# Editing an antibody against a DUF3010 family protein

The target is a DUF3010 family protein from Prolixibacteraceae.

Target sequence: MRTCGIEIVNDTALLLCIEKNENGNVEINRLSAKIKLEEPDNSVHVKEFAATIYACLDEINADAIAILKRQSKGQFSAGALSFKIESVIQCYPNKDVRIVAPATVKAFLRKNPIQIQAKYKYQENALNAAHFSMG

Starting Fv, numbered sequentially along each chain: VH: QVQLQQWGAGLLKPSETLSLTCGVYGESVRFQPWSWVRQPPGKRLEWIGEIATPGLATYHPSLKSRVTISLDMSKNQFSLNLTSVTAADTAVYFCARPNVSNSDDIPPWGQGTLVTVSS VL: DIQMTQSPSFVSASVGDRVTITCRASQGIKTYLAWYQQKPGKAPKLVIYAASRLQSGVPSRFSGSGSGTEFTLTISSLQPEDFATYYCQHQDENSSFGQGTKLEIK

Co-folded model of the target and the binder:
């Protein structure tokens, strides 16, 4: 079983993939990517961003894809650009893309501690979403 | 199995531009990051920078004004340009895939290229 | 920038000895630290990642520990093939290496 967790920060989407091996152990695989939406008011760049994300998701071929939900309101709300990126990813045609709440992921992790660590600090949240999606 | 092979000119004069290319075999370069590291003779490893996608590269602050790392999806390659070289830039240069997995795969490094800047 | 400082700069030891190398980060980096082994004329080889996780194919005599700002690499029973220079590296976007520790076999 393979799952893909996605964190969106500002103009960048981070995809991180984990999979369960034949022994039932969970591993972070090589299929990770950071993809930036460069000129968000330019439709050519938005289309290129979408094509790049979809090619990554096609090659990952995960059983579950989850985006970690961002706050839309409040002191720590995400900027409008991150919601644009979320929408583009939700339009992925070949598999369902779920939005998962950080509080739900956090509660799951307290009961189901992750046994692996991200290789890079910036991957932590995407790893948590991917682990949550593995059940 | 992923392999990295690197090429480019190894002998430069001061003020020239160092240009190295790394070919990625067995994996798509779209799955990143990809990095460059150098090692002056007899000295420590120095991280130069890494690239995720076009327009998303990070560099060591001491080199930032002179360095560009680029990625070519169509050729499955990434490259290093370092402008205005001096003797201090003489080093073995390595391309590498940073370890982003905990599978049995060995994180690949290129074979290394000695770049000498003559006086 | 986060600076990585290694100590000692050199270790001279005999086969069978226990060797410990230390790495300190200028700021807290949780467990985002790797240890590399480099032999002369070769590219570095990953030994430990995430401060304490053994890379596949690395002998179990290697171990890593620490979190925050202080980290150690331990070789529990030194073998002749362990002669090398060892580097720590912060595993983040603005990565940096320690200055290295050269391990010499007596």

All structures and binding outcomes here are computed predictions, not laboratory measurements.

## 1. VH Ala52Lys/Pro98Thr

VH Ala52 rests against target Lys34, and VH Pro98 against target Tyr120. Which is predicted to bind more strongly, this mutant or the reference (the best design so far)?

Result: The reference, by far. The mutant cannot be placed reliably on the target. Lysine beside Lys34 may be repelled, and losing proline may loosen CDR-H3, but the effects cannot be separated.

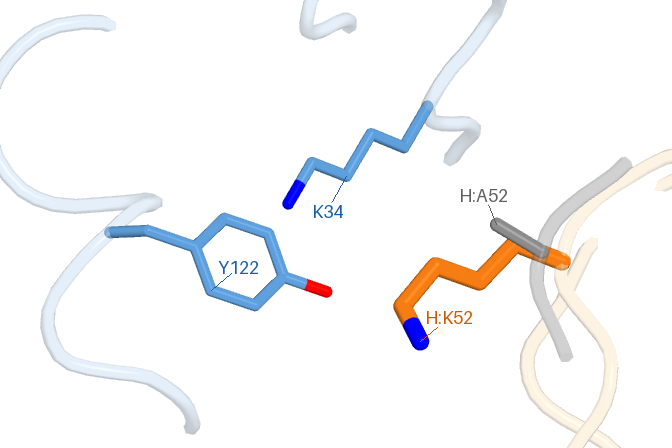
VH Ala52Lys near target Lys34 and Tyr122, with the old side chain gray, the new one orange and target residues blue. These views use one predicted model apiece and draw its polar contacts as dashes; a bond that most other predictions lack is treated as absent in the text.

## 2. VH Phe31Leu

In CDR-H1, Phe31 lies against target Leu31, Ser32, Cys56, Glu59 and Ile60. Do the predictions make leucine worth pursuing?

Result: No, modelled binding is worse. Leucine gains a backbone hydrogen bond with Ser32 but no longer reaches Ile60. The broader aromatic ring probably fills this patch better.

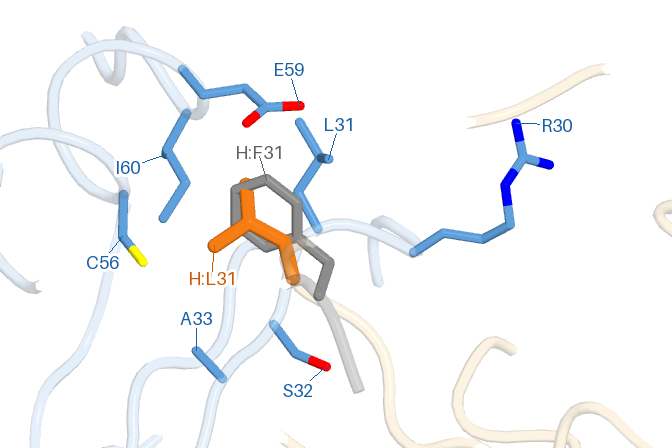
VH Phe31Leu among target Leu31, Ser32, Cys56, Glu59 and Ile60.

## 3. VL Thr31Ser

Thr31 in CDR-L1 hydrogen-bonds to target Gln117. True or false: the mutant is predicted to bind less well than the reference.

Result: False; it is expected to bind about as well. Serine only grazes Gln117, while VH Asn99 gains a hydrogen bond to target Lys119. The lost bond may be minor or compensated. Threonine stays.

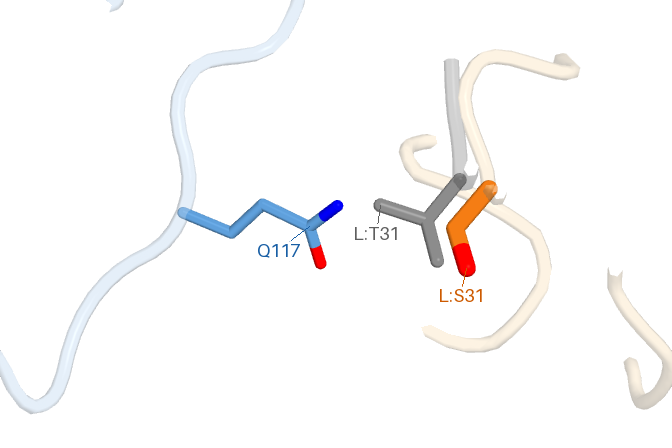
VL Thr31Ser beside target Gln117.

## 4. VH Asn102Asp

Asn102 in CDR-H3 touches target Glu27 and hydrogen-bonds to the backbone of target Ile28. How does the mutant rank against the reference?

Result: The mutant is predicted to bind more strongly and becomes the reference. Aspartate keeps those contacts and adds a salt bridge with target Lys119. Gaining a complementary charge with almost no change in shape likely explains the benefit.

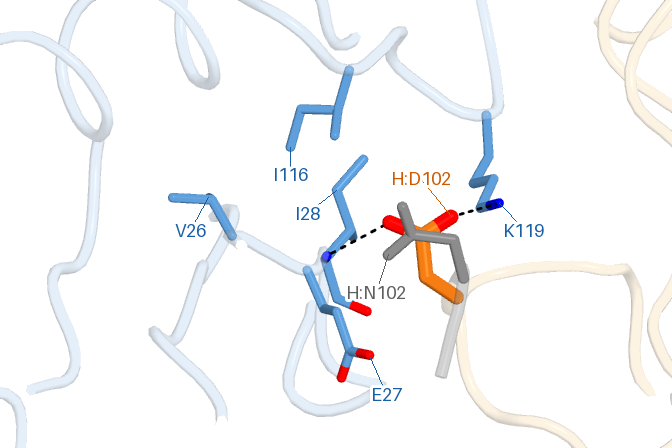
VH Asn102Asp with target Glu27, Ile28 and Lys119.

## 5. VL Gln91Leu

Gln91 in CDR-L3 leans on target Tyr120. Is leucine worth pursuing here?

Result: Not for binding, which is computed to be about unchanged. Leucine only brushes target Lys119 and Tyr120, suggesting that glutamine's contact contributes little. The edit is dropped.

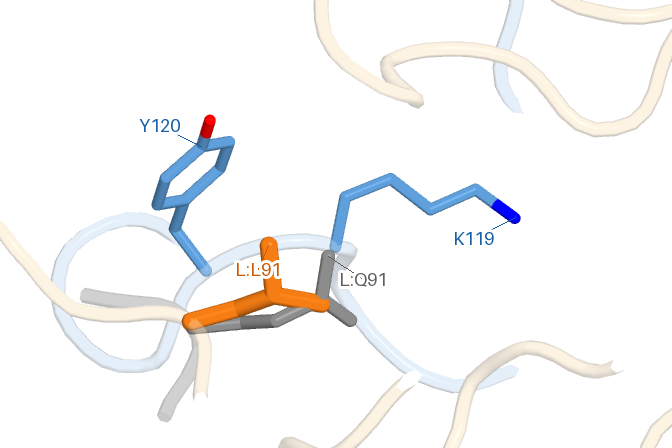
VL Gln91Leu near target Lys119 and Tyr120.

## 6. VH Pro33Ile/VL Gln91Arg

VH Pro33 in CDR-H1 skims target Tyr122, and VL Gln91 contacts target Tyr120. True or false: this pair lowers predicted binding.

Result: False; predicted binding improves, and both edits join the reference. Ile33 remains marginal, while Arg91 lies against Tyr120 and forms a backbone hydrogen bond with target Lys121. VL Asp92 also bonds to the Tyr122 backbone. CDR-L3 may be better seated, though neither edit can be credited alone.

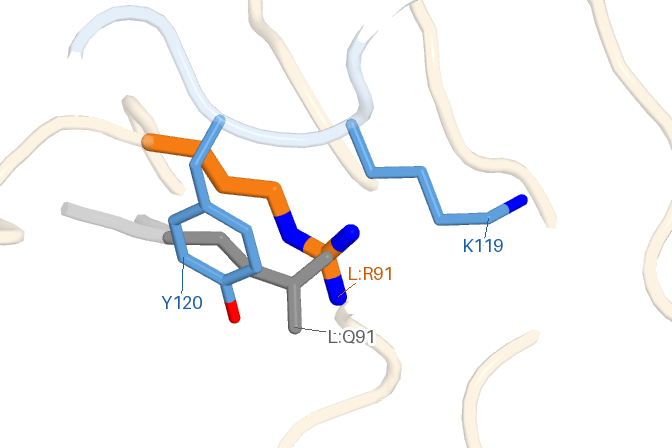
VL Gln91Arg near target Lys119 and Tyr120.

## 7. VH Pro98Glu/VL Tyr32Phe

VH Pro98 touches target Tyr120. In CDR-L1, Tyr32 covers target Ala118, Tyr120, Lys121 and Glu124, hydrogen-bonding to the last. Does the mutant or the reference rank higher?

Result: The reference is predicted to bind far more strongly. Phe32 keeps the packing but lacks the hydroxyl that bonds to Glu124. Glu98 hydrogen-bonds to Tyr120, yet VH Val100 and Ser101 lose contacts. The missing hydroxyl, a disturbed CDR-H3 or both could be responsible.

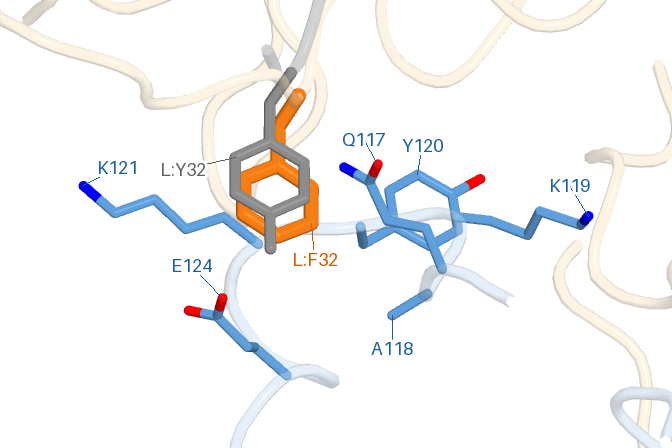
VL Tyr32Phe with target Ala118, Tyr120, Lys121 and Glu124.

## 8. VH Asp105Glu

In the current reference, Asp105 of CDR-H3 has no lasting target contact. Is the longer acid worth pursuing?

Result: Not for binding; the prediction is about the same. Glutamate also makes no stable contact, which probably explains the tolerance. Aspartate stays.

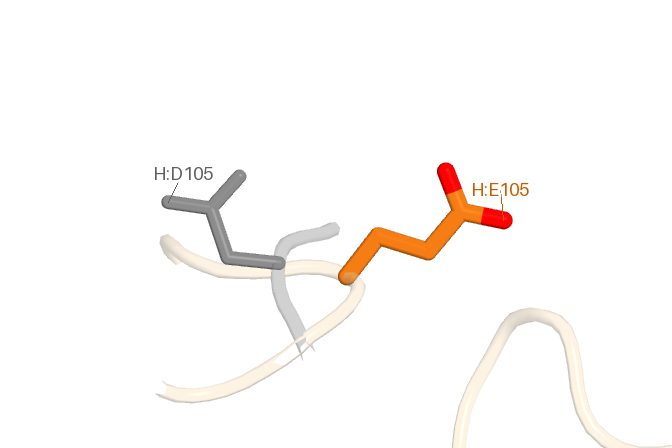
VH Asp105Glu, with no target residue near enough to draw.

## 9. VH Pro54Arg

Pro54 in CDR-H2 lightly touches target Lys34, Ile35 and Thr52. True or false: arginine weakens predicted binding.

Result: True, the mutant is expected to bind less well. Arginine packs against Thr52, but neighbouring VH Thr53 loses its backbone hydrogen bond with Lys34. Proline may hold this loop in a suitable shape.

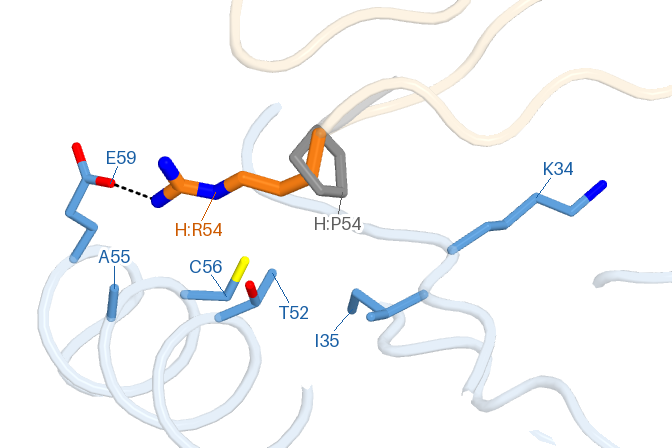
VH Pro54Arg near target Lys34, Ile35 and Thr52.

## 10. VL Tyr32Lys

VL Tyr32 spreads across target Ala118, Tyr120 and Lys121 and bonds to target Glu124. How does lysine rank against it?

Result: The reference is far stronger in the prediction, and no trustworthy pose emerges for the mutant. Lysine could in principle pair with Glu124, but it probably cannot replace a flat, hydroxyl-bearing ring, especially near positive Lys121.

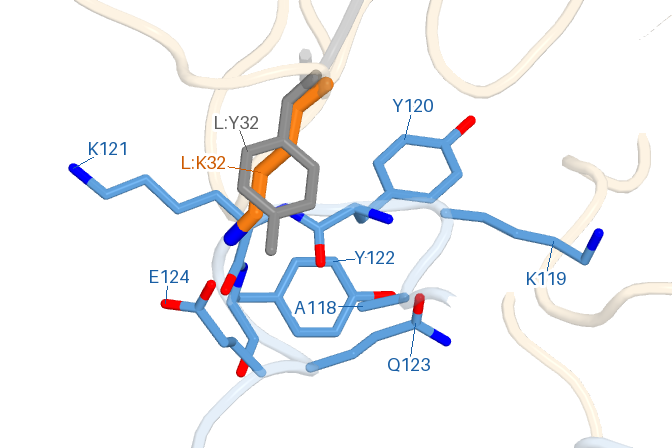
VL Tyr32Lys overlaid on the reference pose, with target Ala118 through Glu124.

## 11. VH Asp102Asn/VL Arg91Asn

VH Asp102 bonds to target Ile28 and Lys119, while VL Arg91 contacts target Tyr120 and Lys121. Are two asparagines worth pursuing?

Result: No, computed binding is worse. Asn91 still contacts both partners, but Asn102 loses the salt bridge and the Ile28 hydrogen bonds, keeping only target Glu27. This agrees with mutant 4, although the VL edit may contribute.

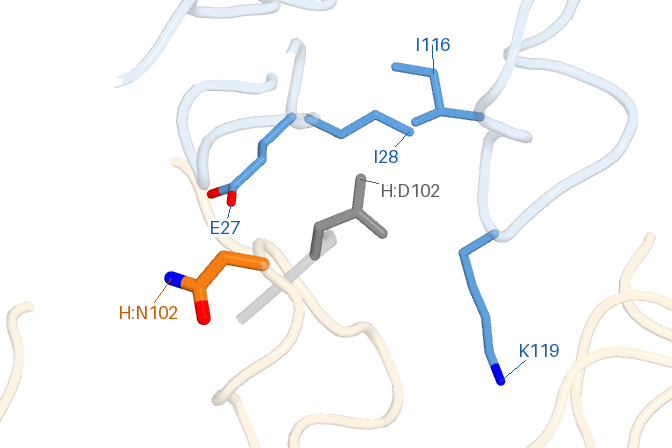
VH Asp102Asn with target Glu27, Ile28 and Lys119.

## 12. VH Val29Phe

Val29 in CDR-H1 makes no consistent contact with the target. True or false: phenylalanine here reduces predicted binding.

Result: False; modelled binding is better, and this mutant becomes the reference. Phe29 makes no consistent contact either. VH Phe31 and Pro54 gain packing on target Ala55 and Thr52, respectively, while other contacts disappear. An indirect effect on loop shape is plausible, but the contacts do not settle it.

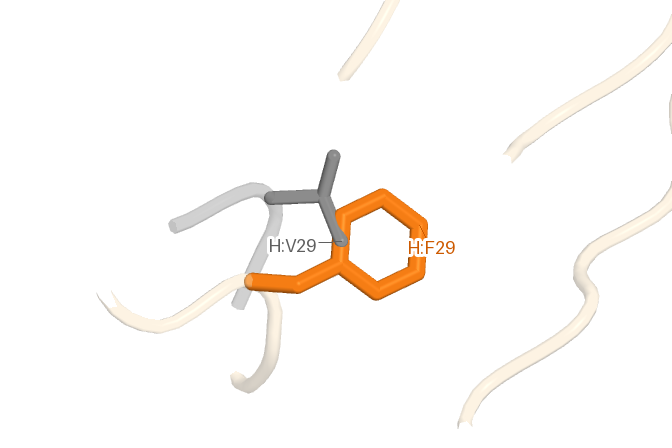
VH Val29Phe, with no target residue within drawing range.

## 13. VH Arg30Leu

Arg30 in CDR-H1 forms a salt bridge with Glu59 on a target helix. Which ranks higher, mutant or reference?

Result: The reference is predicted to bind more strongly. Leucine merely grazes target Leu31 and offers Glu59 no opposite charge, the likely cause of the decline.

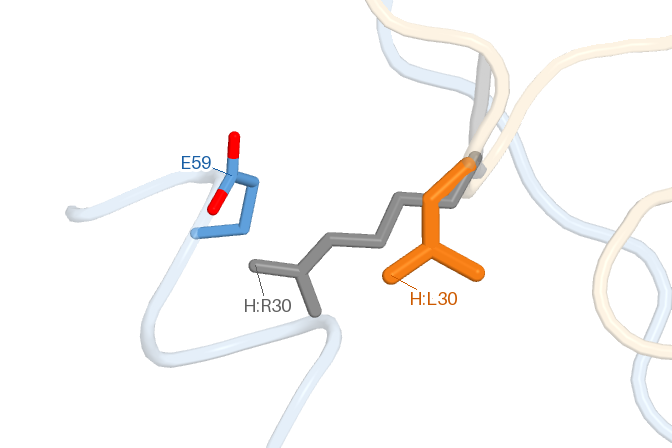
VH Arg30Leu near target Glu59.

## 14. VH Thr53Asp/VL Tyr32Ile

VH Thr53 in CDR-H2 now only brushes target Lys34, while VL Tyr32 holds its patch around target Glu124. Is this pair worth pursuing?

Result: No, predicted binding is far worse. Asp53 finds no regular partner, and VH Glu50 loses its salt bridge with Lys34. Ile32 gives up target Ala118 and the Glu124 hydrogen bond. Every mutant replacing Tyr32 fares badly, which implicates that edit without clearing Asp53.

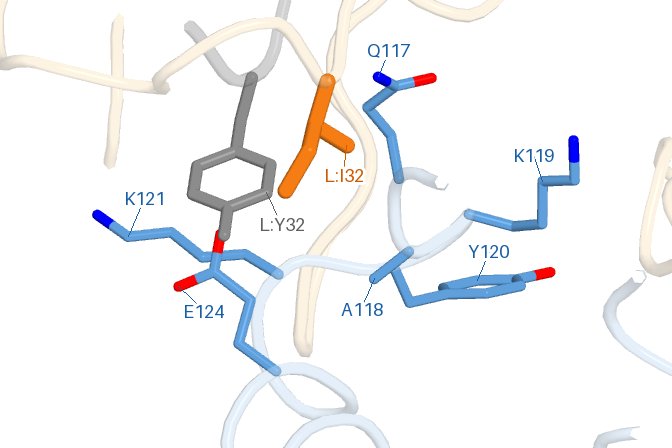
VL Tyr32Ile with target Ala118, Tyr120, Lys121 and Glu124.

## 15. VH Asn99Tyr/VL Arg91Gln

VH Asn99 in CDR-H3 skims target Lys119 and Tyr120, and VL Arg91 packs against Tyr120. True or false: the mutant is predicted to bind less well.

Result: True, and the predicted drop is large. Tyr99 presses against Lys119, while Gln91 loses the Tyr120 packing but keeps the backbone bond with target Lys121. As in mutants 7 and 11, VH Val100 and Ser101 lose contacts. CDR-H3 may be displaced, though either edit could be the cause.

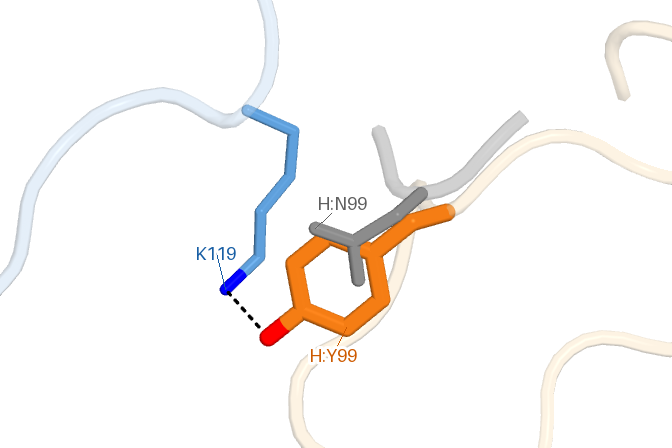
VH Asn99Tyr beside target Lys119.

## What the predictions favor

The best design is mutant 12, carrying VH Val29Phe/Pro33Ile/Asn102Asp and VL Gln91Arg. It has a confidently modelled interface and is predicted to bind far better than the starting Fv.

Final sequence: VH: QVQLQQWGAGLLKPSETLSLTCGVYGESFRFQIWSWVRQPPGKRLEWIGEIATPGLATYHPSLKSRVTISLDMSKNQFSLNLTSVTAADTAVYFCARPNVSDSDDIPPWGQGTLVTVSS VL: DIQMTQSPSFVSASVGDRVTITCRASQGIKTYLAWYQQKPGKAPKLVIYAASRLQSGVPSRFSGSGSGTEFTLTISSLQPEDFATYYCQHRDENSSFGQGTKLEIK

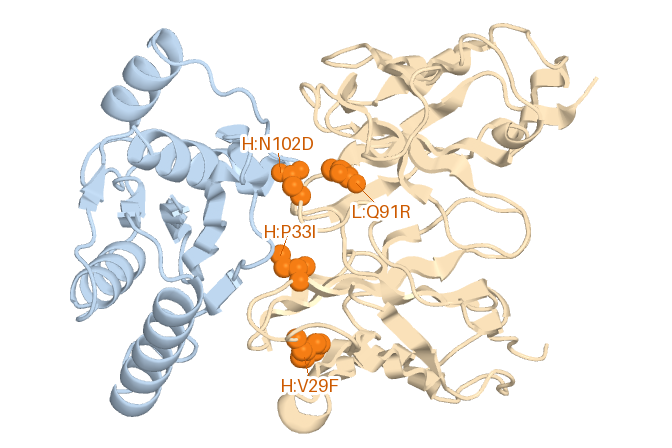
The final complex, with the target pale blue, the binder pale orange and changed side chains as orange spheres.

Along the target's Ala118 to Glu124 stretch, the predictions favor tyrosine at VL 32, offering both a ring and a hydrogen bond, and aspartate at VH 102, pairing with Lys119 while bonding to the Ile28 backbone. VL Arg91 against target Tyr120 is also favored, though it is supported only by paired edits.

At the target helix bearing Cys56 and Glu59, they favor a positive side chain at VH 30 and an aromatic one at VH 31. Nearby, VH Pro54 is preferred to arginine, and VH Phe29 seems to help indirectly. VL 31 and VH 105 tolerate the conservative swaps tried.

The predictions argue against replacing VL Tyr32, shrinking VH Phe31 or removing the charges at VH 30 and 102. More tentatively, they discourage lysine at VH 52 beside target Lys34, and edits at VH 98 or 99 that may unseat CDR-H3.